# Mutating a minibinder against a Phreatobacter cupredoxin-like protein

The target is a putative cupredoxin-like copper-binding protein from Phreatobacter.

Target sequence: MLKTLRMALVATAALLSTATLAHGPDAAGEAGNRAQVNKTIEIRMVEQNGRMLFQPPEITISRGDTVLFIVRNAGELEHEMVIDTLEGNQRHKLQMQANPDMEHADPNAVRVESKKNGEIIWKFTHSGVFEYACLIPGHYEAGMHGRINVR

Starting binder sequence: MTARERAERAARILEESVRWRVRRTHRRLDALAADSISPEELRRKRRRVERLGRRFERVSEILVDLPGDLGERLIRALFIGVEPAFARVPAE

This is the structural model for those sequences.
Amino acid sequence: MLKTLRMALVATAALLSTATLAHGPDAAGEAGNRAQVNKTIEIRMVEQNGRMLFQPPEITISRGDTVLFIVRNAGELEHEMVIDTLEGNQRHKLQMQANPDMEHADPNAVRVESKKNGEIIWKFTHSGVFEYACLIPGHYEAGMHGRINVR
Amino acid sequence: MTARERAERAARILEESVRWRVRRTHRRLDALAADSISPEELRRKRRRVERLGRRFERVSEILVDLPGDLGERLIRALFIGVEPAFARVPAE
């Protein structure tokens, strides 16, 4: 009985450790291949009535989709779009606040100048709730975030 | 939240953005120093950066006291002007 309980506890811990690794730094997914794109979504960046916004503010996609995001900045300010978990984007925001010279060259993100366009190709490998956000200081708080539901 | 509390939150967000822009603009001025602008011109631009930051913060403090939602709305409108204002200092 005691040996059986110890074996069950070890197996449970191993399963939890495996699940944790699967949801680590790449929980939002991975860089997509253009040849594998099966969904295209247009995202607009706008400034309206003192707020900064993504349009649409929420999207729903299927687990396994490789999405081409076409990102159009209709605003007067530079913005970015960063795809991550809410927690990952909060960590990124703090890093940008601390480091004003921070470069952003990762495949989950794009910085888009006023009146320009950008692209992200992202494969969503895990179901869950994720976010696209601008982490330029003050922009998130002005409303610059949107929800991604991956089902 | 009250209208005053919303305006105060908007002012804190503005202050954070302004402080970040001050630091970032000084870093951009460091790059111009490497491109051989005079020490006197560099000092003048650095003073302009600091004055610009204080002006944004002073204006937002005044706007916090406005009635109803007016303070919050005007602080949010002021915020849109932060980035362009700082971008002009290295360029001019």

All structures here are predicted, and every binding outcome is computed from them rather than measured.

## R to A at position 27, E to N at position 83

Changing R to A at position 27 and E to N at position 83 of the binder makes predicted binding much weaker. In the starting design, our first reference, R27 on helix 1 forms a salt bridge with target D101, while E83 on helix 3 rests against target L77 and E78. Asparagine should ease repulsion from E78, but alanine cannot keep the bridge. The mutant cannot be placed reliably on the target, so the cause remains open and the reference stays.

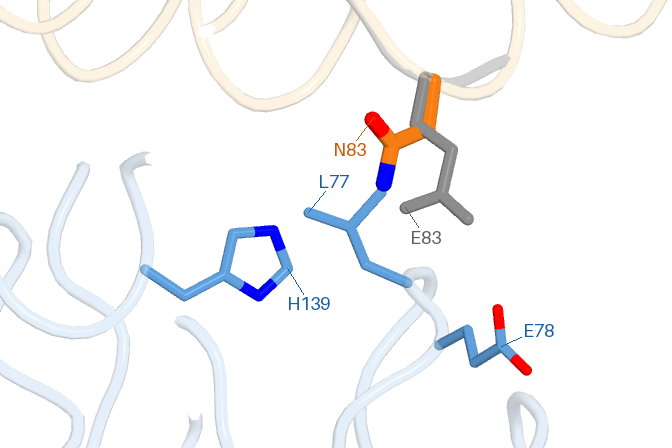
E to N at position 83, overlaid on the reference pose near target L77, E78 and H139, with the old side chain gray, the new one orange and target residues blue. In every panel, a dashed line is a polar contact in that particular model; the text follows the consensus of the predictions, so the two can differ.

## I to L at position 80, E to S at position 83

Between the reference and a mutant with I to L at position 80 and E to S at position 83, the better predicted binder is the reference, by far. Its I80 only grazes target M52 and L77. Serine may be too short to replace E83 against target L77 and E78, but the mutant yields no dependable complex in which to check this.

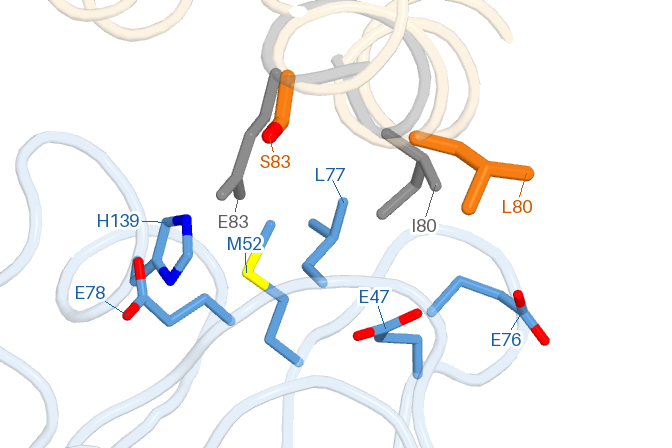
I to L at position 80 and E to S at position 83, overlaid on the reference pose near target E47, M52, E76, L77, E78 and H139.

## W to F at position 20, R to F at position 24

Compared with the reference, the binder carrying W to F at position 20 and R to F at position 24 shows a large loss of predicted affinity. On helix 1, W20 lies against target M96, Q97, P100 and P137 and hydrogen bonds to the M96 backbone; R24 bonds to the target's P100 backbone. A phenylalanine side chain can donate neither bond, which may explain why no convincing binding mode emerges.

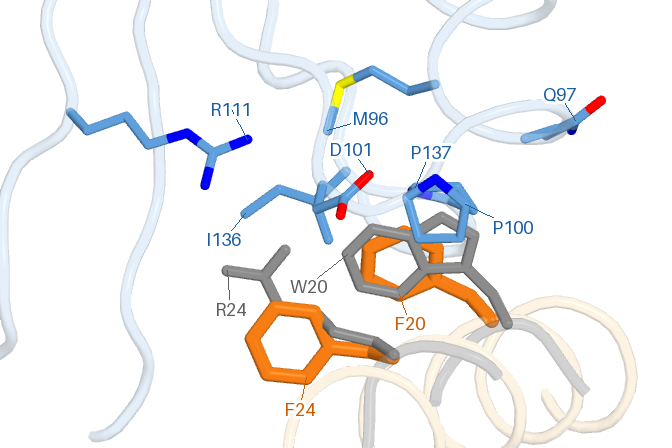
W to F at position 20 and R to F at position 24, near target M96, Q97, P100 and P137.

## R to T at position 23, R to K at position 76

Together, R to T at position 23 and R to K at position 76 are predicted to be highly detrimental to binding. Binder R23 hydrogen bonds to the backbone of target Q97, probably beyond a threonine's reach. Binder R76 touches target G50 close to the positive R51, and lysine retains that like charge. The mutant's placement is too uncertain to show new contacts.

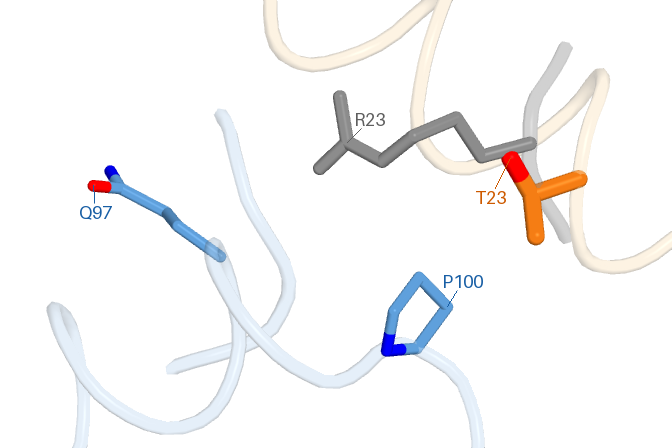
R to T at position 23, beside target Q97 and P100.

## R to W at position 24, F to Y at position 79

Changing R to W at position 24 and F to Y at position 79 makes modelled binding far weaker. A rigid ring replaces the flexible arginine bonded to target P100, and a hydroxyl is added where F79 meets target M52 and G138. Either could crowd the interface, though no trustworthy complex shows it.

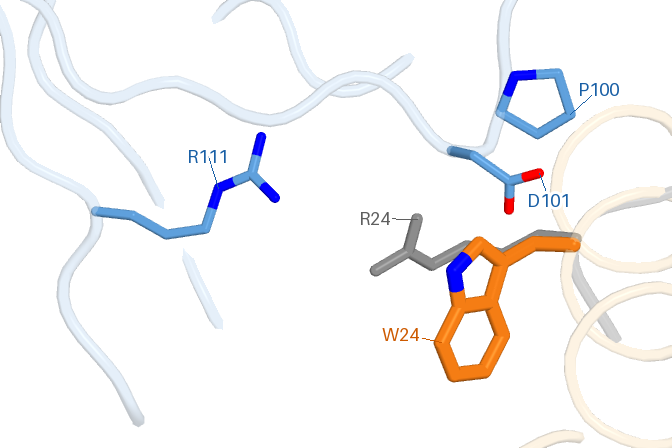
R to W at position 24, overlaid on the reference pose near target P100, D101 and R111.

## R to F at position 76, F to L at position 79

Of the reference and a mutant with R to F at position 76 and F to L at position 79, the mutant is much the better predicted binder. F76 keeps the contact with target G50 and also lies against R51 and A142, while L79 preserves the contacts with target M52 and G138. Elsewhere, binder E72 gains a salt bridge to target R51 and binder I80 settles against target E47 and G50, although R24 loses its packing against target P100.

Replacing a repelling charge with an aromatic face plausibly lets helix 3 seat better, but the smaller leucine may also contribute. Both mutations are carried forward in the new reference.

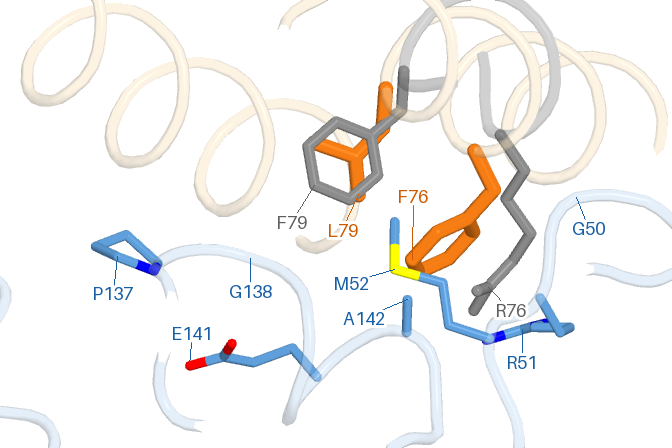
R to F at position 76 and F to L at position 79, near target G50, R51, M52, G138 and A142.

## S to L at position 17, W to G at position 20

Relative to this reference, the binder with S to L at position 17 and W to G at position 20 shows a steep fall in computed affinity. S17 hydrogen bonds to the backbone of target P137, where leucine may be too bulky. Glycine removes the whole ring spanning target M96, P100 and P137, and tends to destabilize helices. No reliable bound arrangement is found.

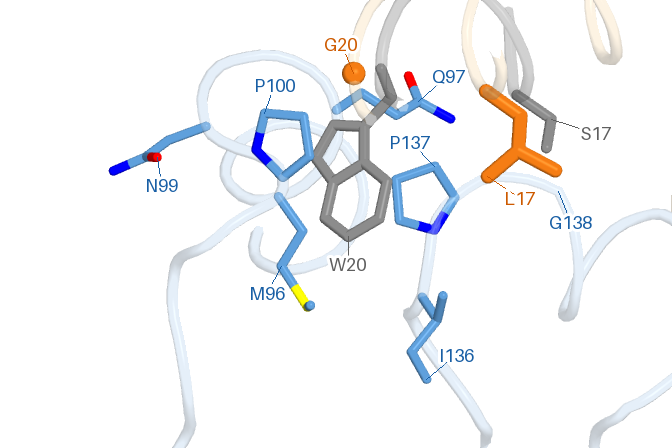
S to L at position 17 and W to G at position 20, near target M96, P100, I136 and P137.

## R to K at position 27, I to L at position 80

Applied to this binder, R to K at position 27 and I to L at position 80 are predicted to be roughly neutral. K27 still touches target D101, without the salt bridge. L80 keeps target G50 and trades E47 and L77 for M52. These conservative changes suggest that the bridge is dispensable, unless one mutation offsets the other. Neither is kept.

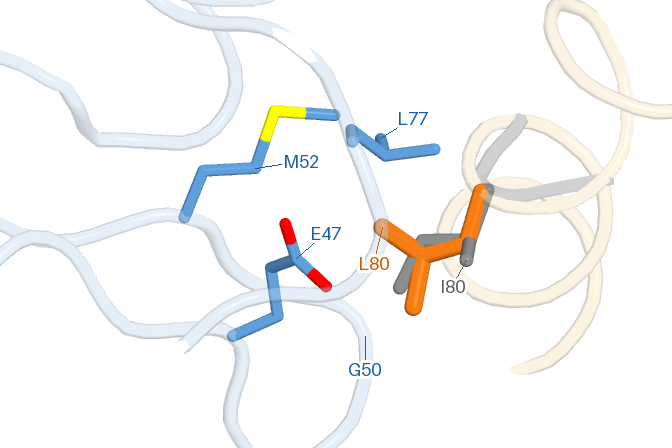
I to L at position 80, with the reference overlaid on the mutant's pose, near target E47, G50, M52 and L77.

## W to F at position 20, R to E at position 23

Changing W to F at position 20 and R to E at position 23 makes predicted binding much weaker. F20 still meets target M96, P100 and P137, but loses Q97, I136 and the M96 hydrogen bond. E23 touches target P100 but cannot donate a bond to the Q97 backbone. Binder E16 and S17 also lose hydrogen bonds, suggesting a general loosening of helix 1's hold.

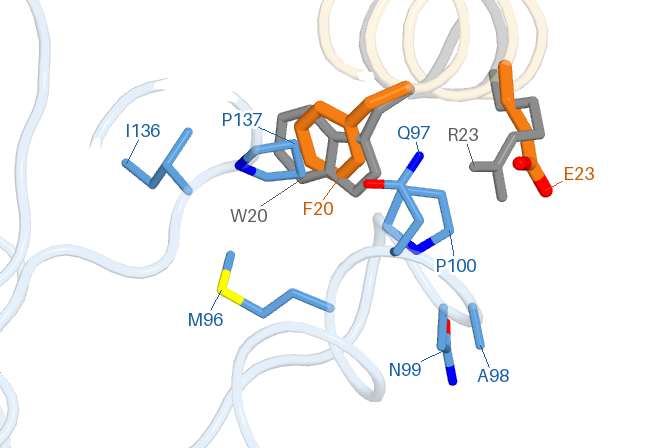
W to F at position 20 and R to E at position 23, near target M96, Q97, P100 and P137.

## F to R at position 76, I to K at position 80

Between the reference and a mutant with F to R at position 76 and I to K at position 80, the prediction strongly favors the reference. Positive side chains replace the hydrophobic pair around target G50, and the adjacent R51 probably repels them. This remains an inference, since the mutant's position on the target is unresolved.

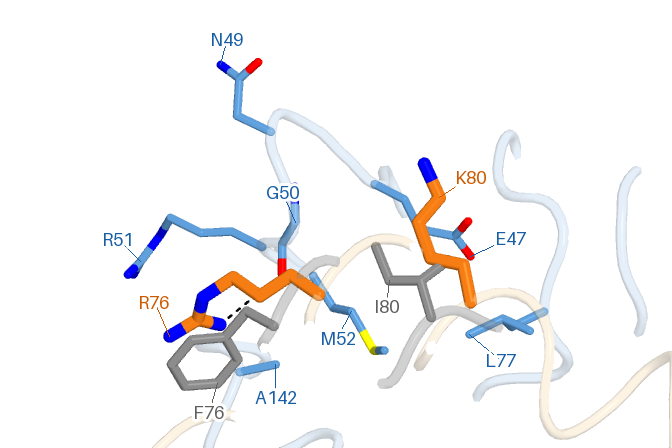
F to R at position 76 and I to K at position 80, near target E47, G50, R51, L77 and A142.

## R to F at position 24, E to N at position 83

In comparison to the reference, the binder carrying R to F at position 24 and E to N at position 83 shows a large loss of expected affinity. In the reference, R24 and E83 hydrogen bond to the target backbone at P100 and E78, respectively. The mutations may weaken an attachment on each helix, but the modelled complex is too doubtful to tell.

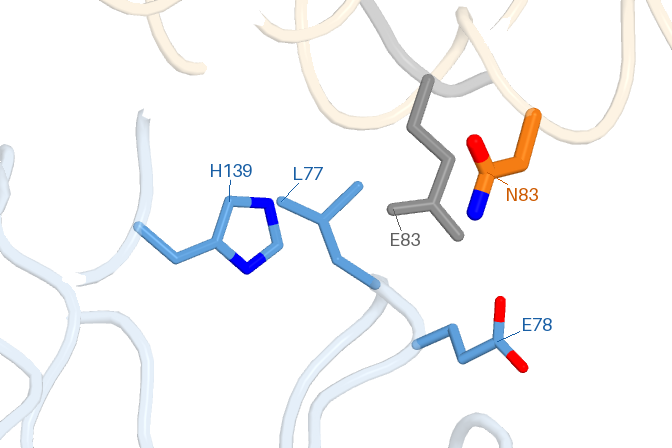
E to N at position 83, beside target L77, E78 and H139.

## R to Q at position 21, F to L at position 76

The combination of R to Q at position 21 and F to L at position 76 is predicted to harm binding severely. R21 only brushes target I136, and Q21 makes no consistent contact. L76 keeps target G50 but loses R51 and A142. Binder S17 and R24 lose their backbone bonds to the target, although E83 gains a bond to target H139. The broad ring at position 76 may therefore offer more than simple removal of a charge.

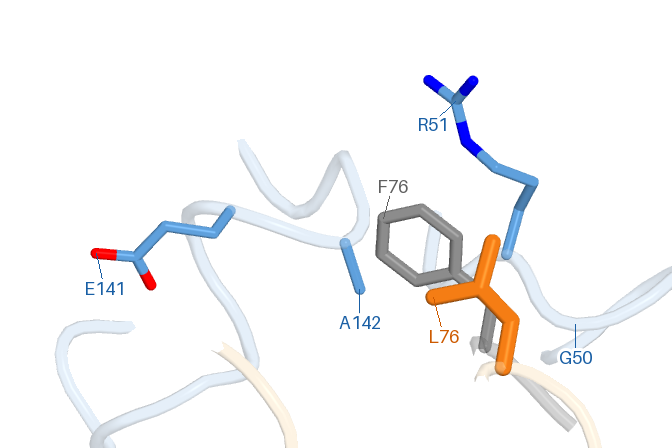
F to L at position 76, near target G50, R51, E141 and A142.

## W to Y at position 20, F to N at position 76

Changing W to Y at position 20 and F to N at position 76 makes computed binding far weaker. Y20 retains only target P100 and P137, and its hydroxyl does not restore the bond to M96. The small, polar N76 scarcely reaches target G50, and the bridge from binder E72 to target R51 disappears. Lost packing on either helix could account for the result.

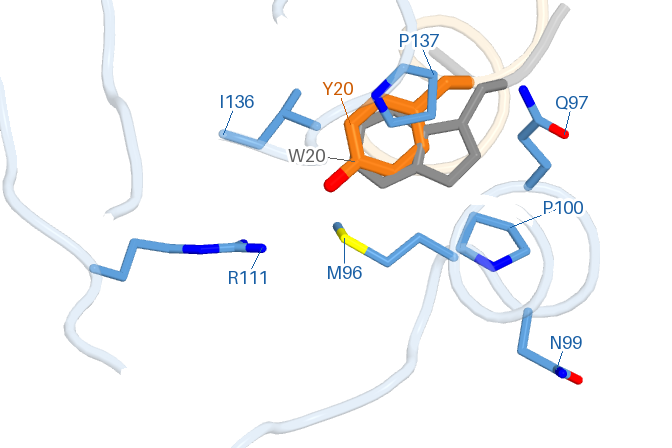
W to Y at position 20, near target M96, Q97, P100, I136 and P137.

## R to L at position 23, R to V at position 24

Of the reference and a mutant with R to L at position 23 and R to V at position 24, the reference is predicted to bind far better. Both new side chains touch target P100, but the hydrogen bonds to the Q97 and P100 backbone are gone. Nonpolar contact seems a poor substitute, even with the like charge near target R111 removed.

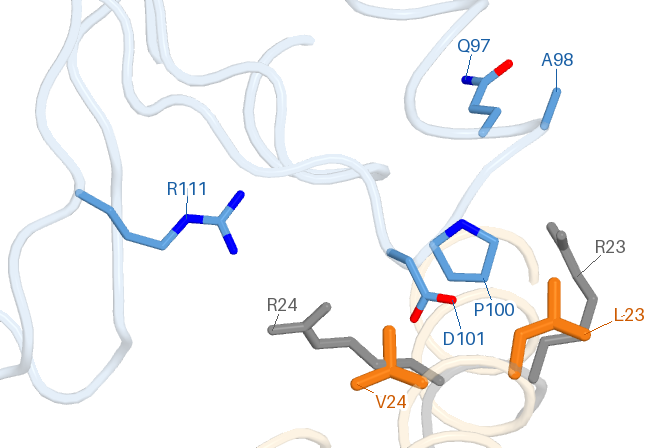
R to L at position 23 and R to V at position 24, near target Q97, P100 and R111.

## R to A at position 27, E to R at position 72

Against the reference, the binder carrying R to A at position 27 and E to R at position 72 shows a marked, large drop in predicted affinity. A27 hardly reaches target D101, and R72 merely skims target N49 where E72 paired with target R51. Both salt bridges are lost. Because the lysine mutant tolerates losing the D101 bridge, the charge reversal is the likelier cause, though alanine also sacrifices packing.

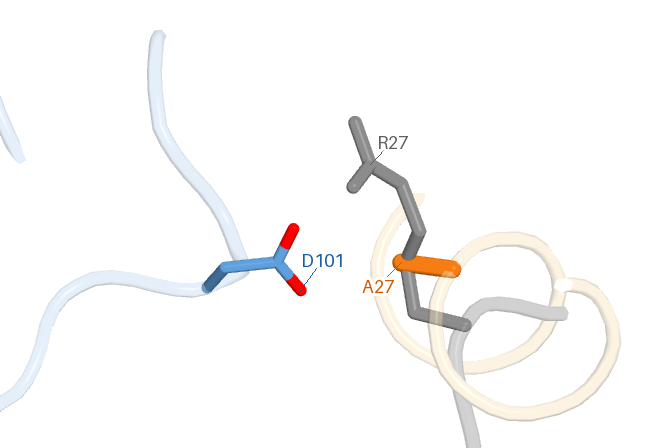
R to A at position 27, beside target D101.

## R to E at position 12, S to A at position 17

Applied together, R to E at position 12 and S to A at position 17 are predicted to benefit binding. Position 12 has no persistent target contact before or after. A17 exchanges serine's hydrogen bond for packing against target P137, and binder F76 gains contact with target E141. Alanine suits both a helix and a nonpolar proline neighbor, but an indirect effect of E12 cannot be excluded. This mutant becomes the reference.

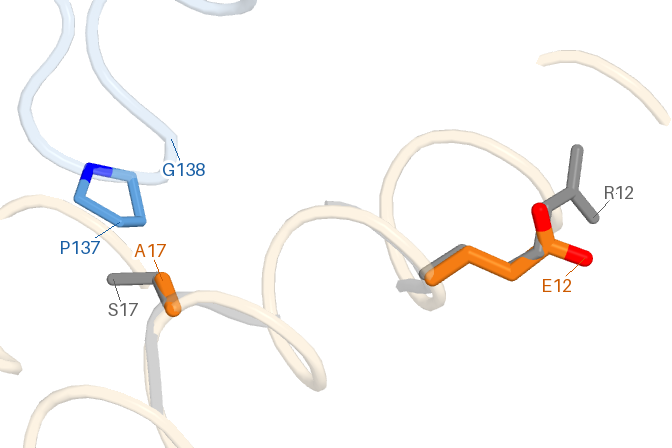
R to E at position 12 and S to A at position 17, with target P137 and G138.

## W to F at position 20, P to Q at position 84

Changing W to F at position 20 and P to Q at position 84 makes predicted binding much weaker. F20 holds only target P100 and P137, losing the M96 hydrogen bond. P84 sits against target L77, whereas Q84 only grazes target E76 and L77. Binder E83 shifts its hydrogen bond from target E78 to H139, apparently without making up the loss.

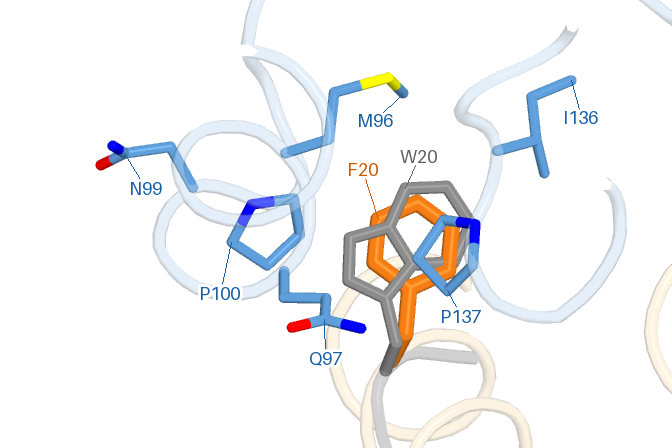
W to F at position 20, near target M96, Q97, P100, I136 and P137.

## What the target wants from a binder

The best design carries R to E at position 12, S to A at position 17, R to F at position 76 and F to L at position 79. Its interface is modelled with confidence, and it is predicted to bind far better than the starting design.

Final binder sequence: MTARERAERAAEILEEAVRWRVRRTHRRLDALAADSISPEELRRKRRRVERLGRRFERVSEILVDLPGDLGERLIFALLIGVEPAFARVPAE

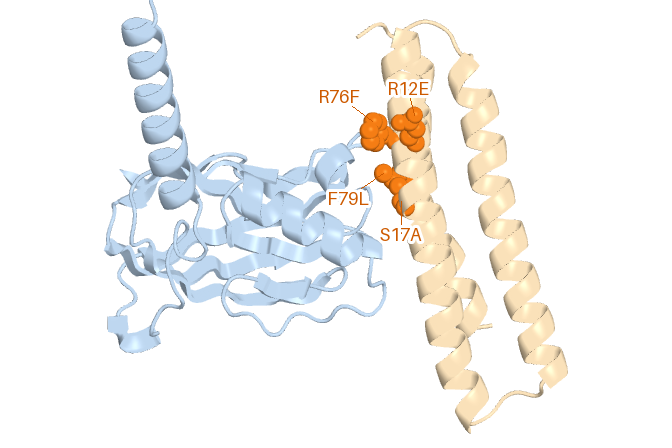
The final complex, with the target pale blue, the binder pale orange and the mutated side chains as orange spheres.

Because the mutations come in pairs, preferences at single positions are inferred. On helix 1, the predictions favor W20, which combines broad contact around target P100 and P137 with a bond to the M96 backbone. They also favor a small residue at position 17, long hydrogen bond donors at 23 and 24, and arginine or lysine at 27 beside target D101.

On helix 3, they favor an acidic E72 and an aromatic F76 at target R51, aliphatic residues at 79 and 80 near target M52 and G50, and retention of E83 and P84 against target L77. They disfavor positive charges near target R51, smaller side chains in place of W20 or F76, and trading the backbone bonds of R23 and R24 for nonpolar contact.